Side-chain replacements in a minibinder against an XRE-family transcriptional regulator

The target is a transcriptional regulator with an XRE-family HTH domain, from Actinomycetes.

Target sequence: MEMELAGQVGRRLRELRAERGWSLSELARRSAIGKGTLSELEGGRRNPTLETLYALTTALGVPLSTVLTPAAARAGISGGAVDAVLVERFEDAAAVTEVYRVRIRAGTSQESAAHAPGTEEHLLVLGGTARAGAASDPQEVGPGGHGAWPADVPHLYSAPDGDVEAVLTVRYPSPQA

Starting binder, 78 residues: MDEKEVKELKEKIKNLLERIEEIAKRYGNFPEPEVAVYFRVLEELAEQLGENGEDIYELIYDAQKGFLEEYKRKRRRR

This is the structural model for those sequences.
């Protein structure tokens, strides 16, 4: 993500924190993200990772897409294993749904802490074979395959046998706040 | 693209389409915006076939039309 776009994301994080009356230290404590890292993110001096944004938005009680401007969503976000581009966001009476085009980089693995209660994820694999899902029971999902898991428990994404290209759906039950 | 690559991509697209039908059944309804994203991905893949993909373009189009008709029917009966 370009630093200009990272600054826009950081400003939205600060706005959401301020709306809750939280200090920088309070958000840092709730998200388990270091105060210095959070200060740099809010100031636009640090490019956020996917894992860090999930930790912050989970602590704030909002879907990840809430902190993405349209330009940042199109540019994409990267984590230790996953490159993600938001391609659709919609809401109905049951949930907010985010749909990402993702790549899991060959030979890498990424672990995510639990998201908000009731959050589910679906992975439709377009190419490669993913090992993904609840950390205690990951699934192997090959080309044309589909996996689904609760994302309110620790979960992982990995590509042990080559790059994975997939569509990831994250479903946050409503009302979340 | 050679003949082997064309066959492999066509088979991949057909498998994904079958999977989309299974996802739709699992939700117990047809969440139109989510299914639309899956069809956009299929169309993107099919573009790689170019002139070799006419049967695949028709297959994707017919399947998507079926989902839209099912969605409209269910909304009218609510």
């Amino acid at each position: 993500m370009e630093m200009e776009l990272a600054g826009q994301v950081g400003r939205r994080l600060r706005e959401l924190r301020a709306e809750r009356g939280w200090s920088l230290s309070e958000l840092a404590r709730r998200s388990a993200i270091g105060k210095g890292t959070l200060s740099e993110l809010e100031g636009g001096r640090r490019n956020p990772t996917l894992e860090t944004l999930y930790a912050l938005t989970t602590a704030l009680g909002v879907p990840l897409s809430t902190v993405l401007t349209p330009a940042a969503a199109r540019a994409g976000i990267s984590g230790g294993a996953v490159d993600a581009v938001l391609v659709e966001r919609f809401e109905d009476a049951a949930a907010v749904t985010e749909v990402y085009r993702v790549r899991i980089r060959a030979g890498t693995s990424q672990e995510s802490a639990a998201h908000a209660p009731g959050t589910e994820e679906h992975l439709l694999v377009l190419g490669g074979t993913a090992r993904a899902g609840a950390a205690s029971d990951p699934q192997e999902v090959g080309p044309g395959g589909h996996g689904a898991w609760p994302a309110d428990v620790p979960h992982l994404y990995s590509a042990p046998d080559g790059d994975v290209e997939a569509v990831l759906t994250v479903r946050y039950p409503s009302p979340q706040a | 693209m050679d003949e082997k690559e064309v066959k492999e991509l066509k088979e991949k697209i057909k498998n994904l389409l079958e999977r989309i039908e299974e996802i739709a059944k699992r939700y117990g309804n047809f969440p139109e915006p989510e299914v639309a994203v899956y069809f956009r991905v299929l169309e993107e893949l099919a573009e790689q076939l170019g002139e070799n993909g006419e049967d695949i373009y028709e297959l994707i189009y017919d399947a998507q039309k079926g989902f839209l008709e099912e969605y409209k029917r269910k909304r009218r009966r609510r």

All structures and outcomes described here are predicted by models, and none has been checked by experiment.

The first trial makes N15Y+I23V in the binder's first helix and P33L+R40Y in its second. The starting binder has no reliable pose, so the old residues have no assignable contacts. The variant is predicted to bind worse. It also lacks a defined pose, leaving the loss unexplained.

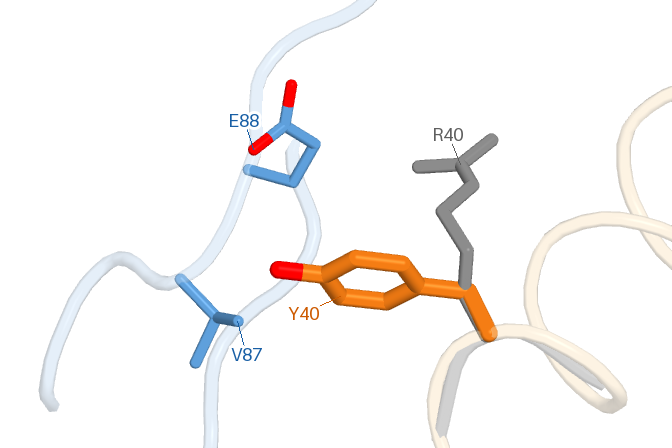
R40Y near target V87 and E88, with the old binder superposed on the new pose, the old side chain gray, the new one orange and target residues blue. Only one of the repeated predictions is pictured each time, with dashes for its possible hydrogen bonds; the text goes by what most predictions agree on, which may be fewer bonds.

The second trial applies L16A+I23L+E34I+Y38F to the same unplaced helices. Together these replacements are expected to hurt. They remove bulk, a charge and a hydroxyl, but with no dependable pose none can be singled out.

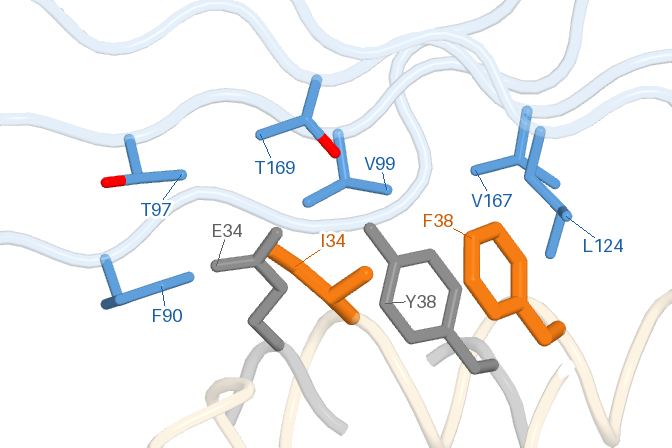
Y38F and E34I with target F90, T97, V99, L124, V167 and T169.

Next comes L16Q+I23V+E34K+E44R, again at positions without known partners. Predicted binding is worse. Making position 16 polar and reversing two charges yields no credible interface, and the starting binder remains the parent sequence.

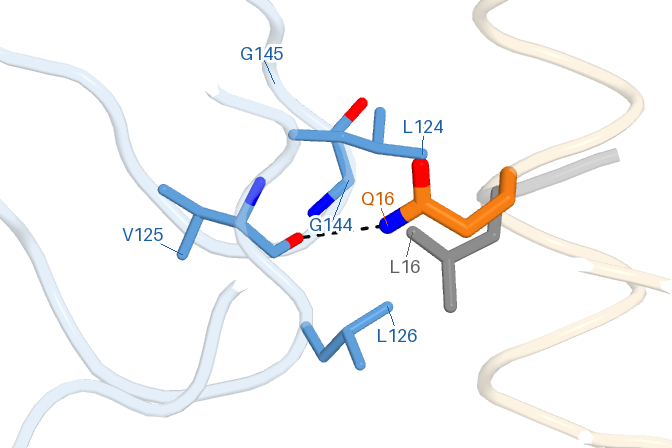
L16Q beside target L124, V125, L126, G144 and G145.

The fourth trial, K12T+N15K+R19M, changes three polar residues of the first helix, none with an established contact. This variant is predicted to bind far better and becomes the parent sequence. A defined pose appears, with T12 against target P143, K15 against target G144, and M19 on target L124 and H146. Methionine plausibly suits this largely nonpolar patch better than a charged arginine, although the credit belongs to all three replacements jointly.

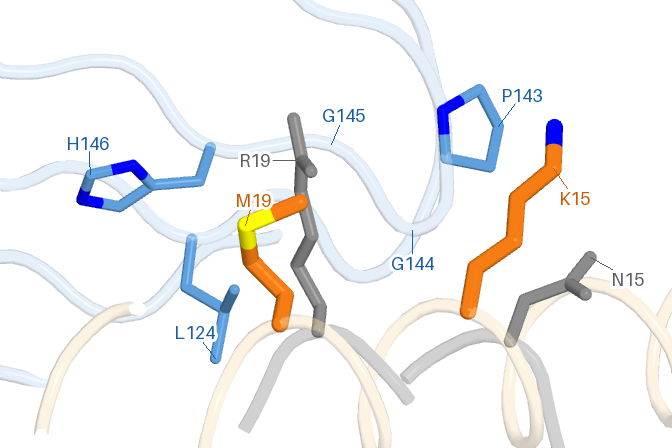
R19M and N15K with target L124, P143, G144, G145 and H146.

E34I is then tried alone. In the second helix, E34 rests on target F90 and forms a salt bridge with target R171. The replacement is expected to help, and it is kept. I34 lies on target T97 and V99, while binder F30 gains contact with target T169. Covering these strand residues with a branched hydrocarbon seems worth more than the salt bridge. The same replacement was part of the second trial, where its companions or the lack of a pose may have hidden its value.

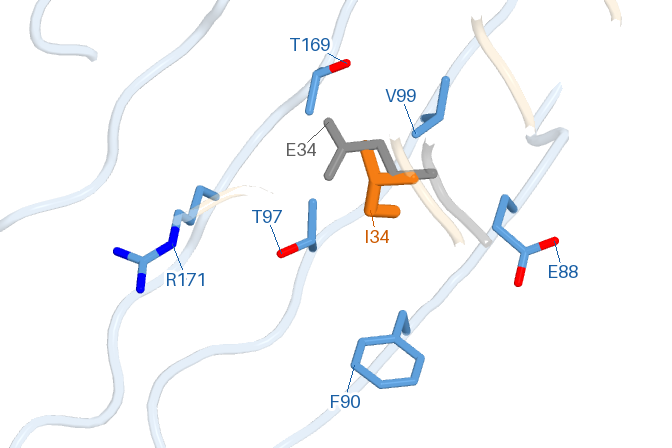
E34I among target E88, F90, T97, V99, T169 and R171.

The sixth trial continues along the second helix with P33A+V37L+V41I+Q48R. P33 touches target F90, V37 meets target E88 and V99, V41 meets target L126 and V167, and Q48 has no lasting partner. The combination is predicted to bind better, and all four are carried forward. A33 retains target F90, L37 additionally reaches target V87, and I41 keeps only target V167. R48 forms a salt bridge with target E165, despite lying near the positive target R101. Binder F30 and P31 also settle against target R171. Broader packing and the new charge pair may both contribute.

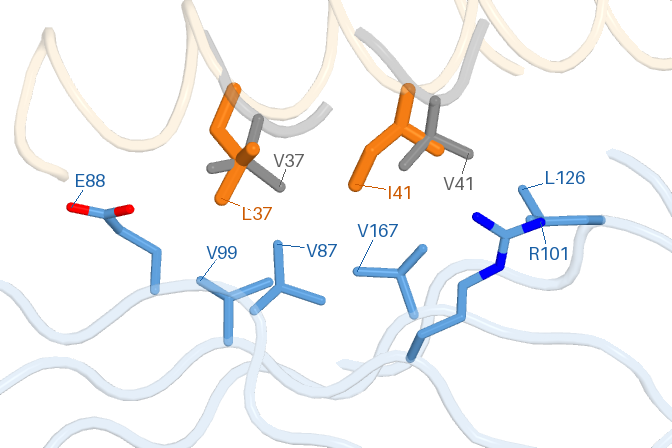
V37L and V41I with target V87, E88, V99, R101, L126 and V167.

In K15E+F30M+Y38F, K15 starts against target G144, and F30, in the loop between the helices, against target H122, T169 and R171. Y38 contacts target L124 and V167 and hydrogen-bonds to target T169. The model predicts far worse binding. No reliable pose survives, and the charge reversal, the lost ring and the lost hydroxyl are all possible causes.

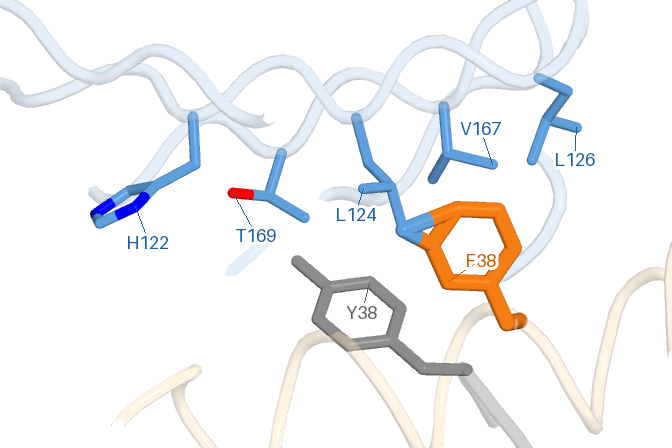
Y38F with target H122, L124, L126, V167 and T169.

The eighth trial, N29W, replaces a loop residue that makes a backbone hydrogen bond to target R171. It is expected to hurt greatly. W29 only grazes target T97, T169 and R171; binder F30 and P31 lose target R171, and L37 loses target E88. Since the original bond involves the backbone, the bulky indole probably acts by disturbing the loop's shape or placement.

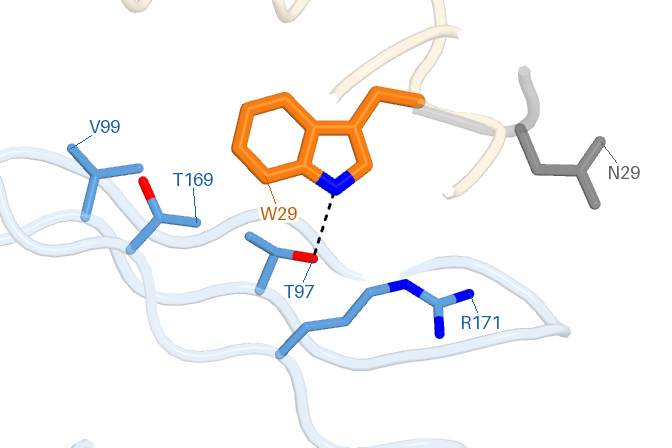
N29W near target T97, V99, T169 and R171, with the old binder superposed on the new pose.

L16A+P31K+R48E spans the binder. L16 sits on target L124, L126 and G144, P31 on target F90 and R171, and R48 pairs with target E165. The variant is predicted to bind far worse. A16 keeps target L124 and makes a backbone hydrogen bond with target G144, but K31 and E48 find no steady partners. Binder F30 trades target H122 for T97, while binder Y27 and I34 lose target H146 and V99, respectively. Thinner packing, a looser loop and an acid facing target E165 could each be responsible.

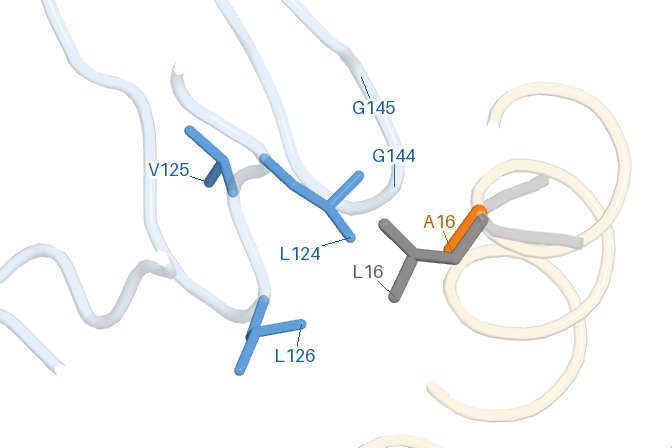
L16A beside target L124, V125, L126, G144 and G145.

The tenth trial is K15P+I23F+A33E+I34F. K15 borders target G144, I23 lies on target L124 and H146, A33 on target F90, and I34 on target T97 and V99. A large fall in predicted binding follows, and the pose becomes uncertain. Proline may distort the first helix, the two rings may crowd the interface, and glutamate may be ill suited beside target F90.

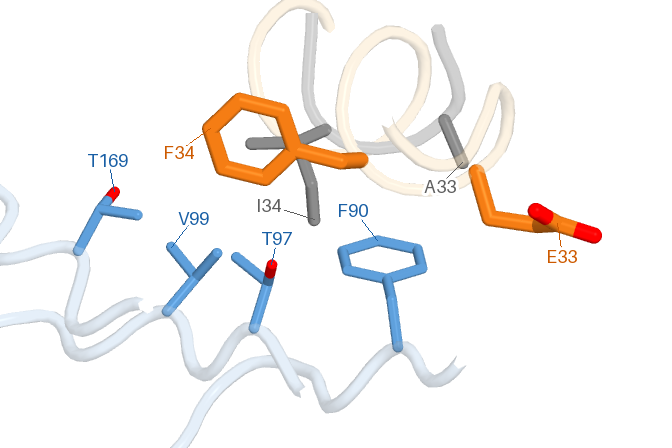
I34F and A33E with target F90, T97, V99 and T169.

Y38F is now tested by itself, removing the hydroxyl with which Y38 bonds to target T169 as its ring covers target L124 and V167. This is expected to hurt. F38 preserves both ring contacts, but binder L16 loses target L124, and F30 and P31 lose target R171. The hydrogen bond therefore seems to help position the whole binder, and its absence may explain part of the seventh trial's loss.

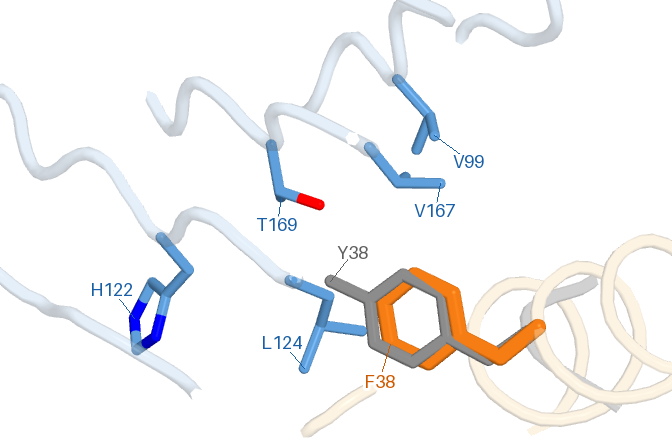
Y38F with target V99, H122, L124, V167 and T169.

The twelfth trial, F30Q, exchanges the ring lying against target H122, T169 and R171 for an amide. The binder is predicted to bind worse. Q30 merely brushes target F90 and E91. Although binder I41 gains target L126, L16 loses it, P31 loses target R171 and I34 loses target T97. The phenyl ring likely anchors the loop in a way that a flexible polar chain cannot.

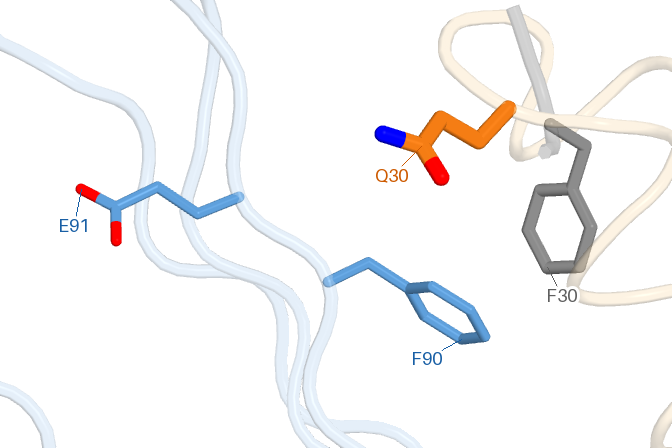
F30Q near target F90 and E91, with the old binder superposed on the new pose.

K15H alters the residue resting on target G144. Predicted binding is essentially unchanged, and the parent sequence keeps its lysine. H15 makes the same contact, although binder Y27 loses target H146. This contact apparently requires neither lysine's length nor a full positive charge.

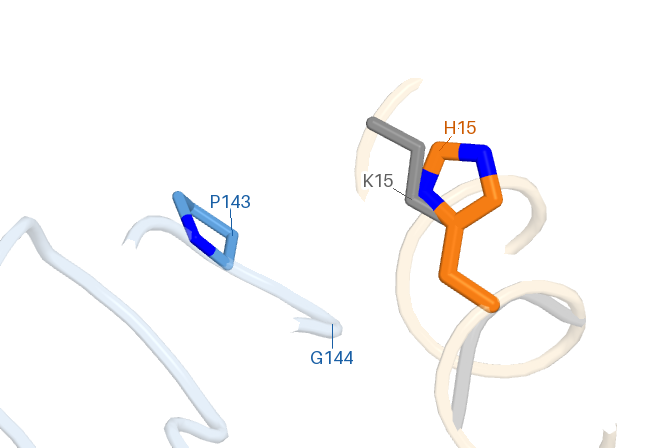
K15H beside target P143 and G144.

The fourteenth trial combines I23L+F30M+I34S+L37F. I23 covers target L124 and H146, F30 target H122, T169 and R171, I34 target T97 and V99, and L37 target V87, E88 and V99. The set is expected to hurt severely. No trustworthy pose remains, perhaps because four hydrophobic contacts are reshaped at once, with serine leaving a gap and phenylalanine adding bulk.

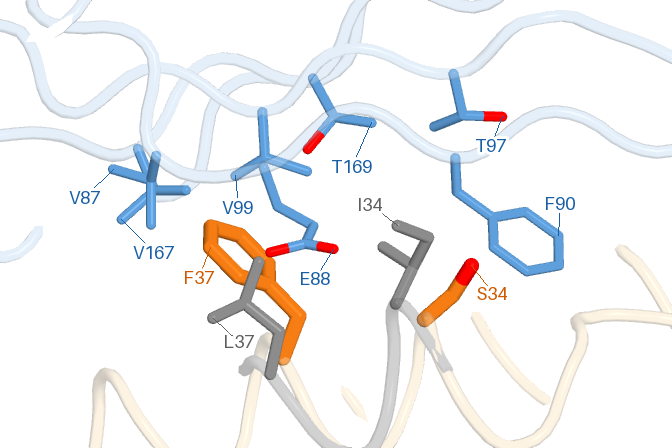
L37F and I34S with target V87, E88, F90, T97, V99, V167 and T169, the variant superposed on the earlier design's pose.

In L16V+Y27D+L37A+Y38F, L16 begins on target L124, L126 and G144, and loop residue Y27 on target H122 and H146. L37 covers target V87, E88 and V99, and Y38 bonds to target T169. This variant is predicted to bind worse. V16 no longer reaches target G144, D27 has no stable partner, A37 retains only target E88, and F38 lies on target V99 and V167 without the hydrogen bond. Binder I23 loses target L124, and F30 and P31 lose target R171. A salt bridge from binder R40 to target E88, and contact between binder I41 and target V87, apparently cannot compensate for the smaller side chains.

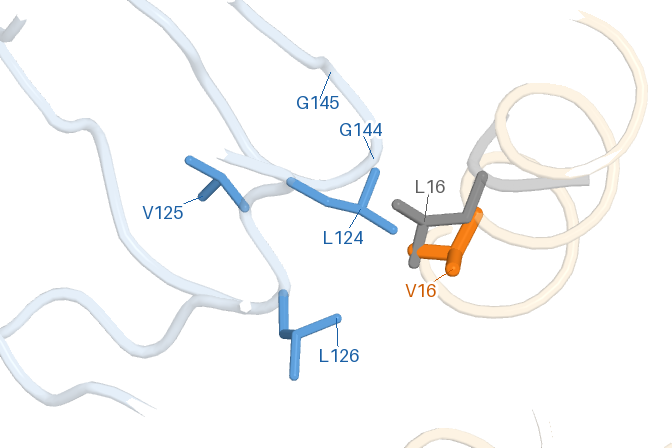
L16V beside target L124, V125, L126, G144 and G145.

The best design is thus the parent sequence from the sixth trial, K12T+N15K+R19M+P33A+E34I+V37L+V41I+Q48R. It has a confidently modelled interface and is predicted to bind far better than the starting binder.

Final sequence: MDEKEVKELKETIKKLLEMIEEIAKRYGNFPEAIVALYFRILEELAERLGENGEDIYELIYDAQKGFLEEYKRKRRRR

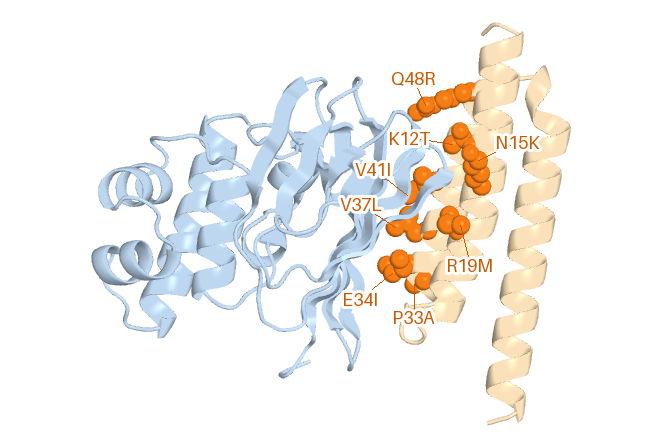
The whole final complex, with the target pale blue, the binder pale orange and side chains that differ from the start as orange spheres.

The predictions favor a binder that covers the target's strands with well-fitted nonpolar side chains. In the first helix, L16, M19 and I23 lie over the patch around target L124, L126 and H146, with T12 against target P143 and either lysine or histidine at 15. In the second, I34, L37 and I41 cover target V87, T97, V99 and V167, with L45 on target L126. Binder E44 and R48 pair with target R101 and E165, though neither pairing is tested alone.

Single replacements give the firmest guidance, favoring asparagine over tryptophan at binder position 29, phenylalanine over glutamine at 30, isoleucine over glutamate at 34, and tyrosine at 38 for its bond to target T169. On the weaker evidence of combined replacements, the predictions also disfavor shrinking L16 or L37, placing large rings at 23, 34 or 37, putting proline at 15, and introducing charges at 27, 31 or 33 or an acid at 15 or 48.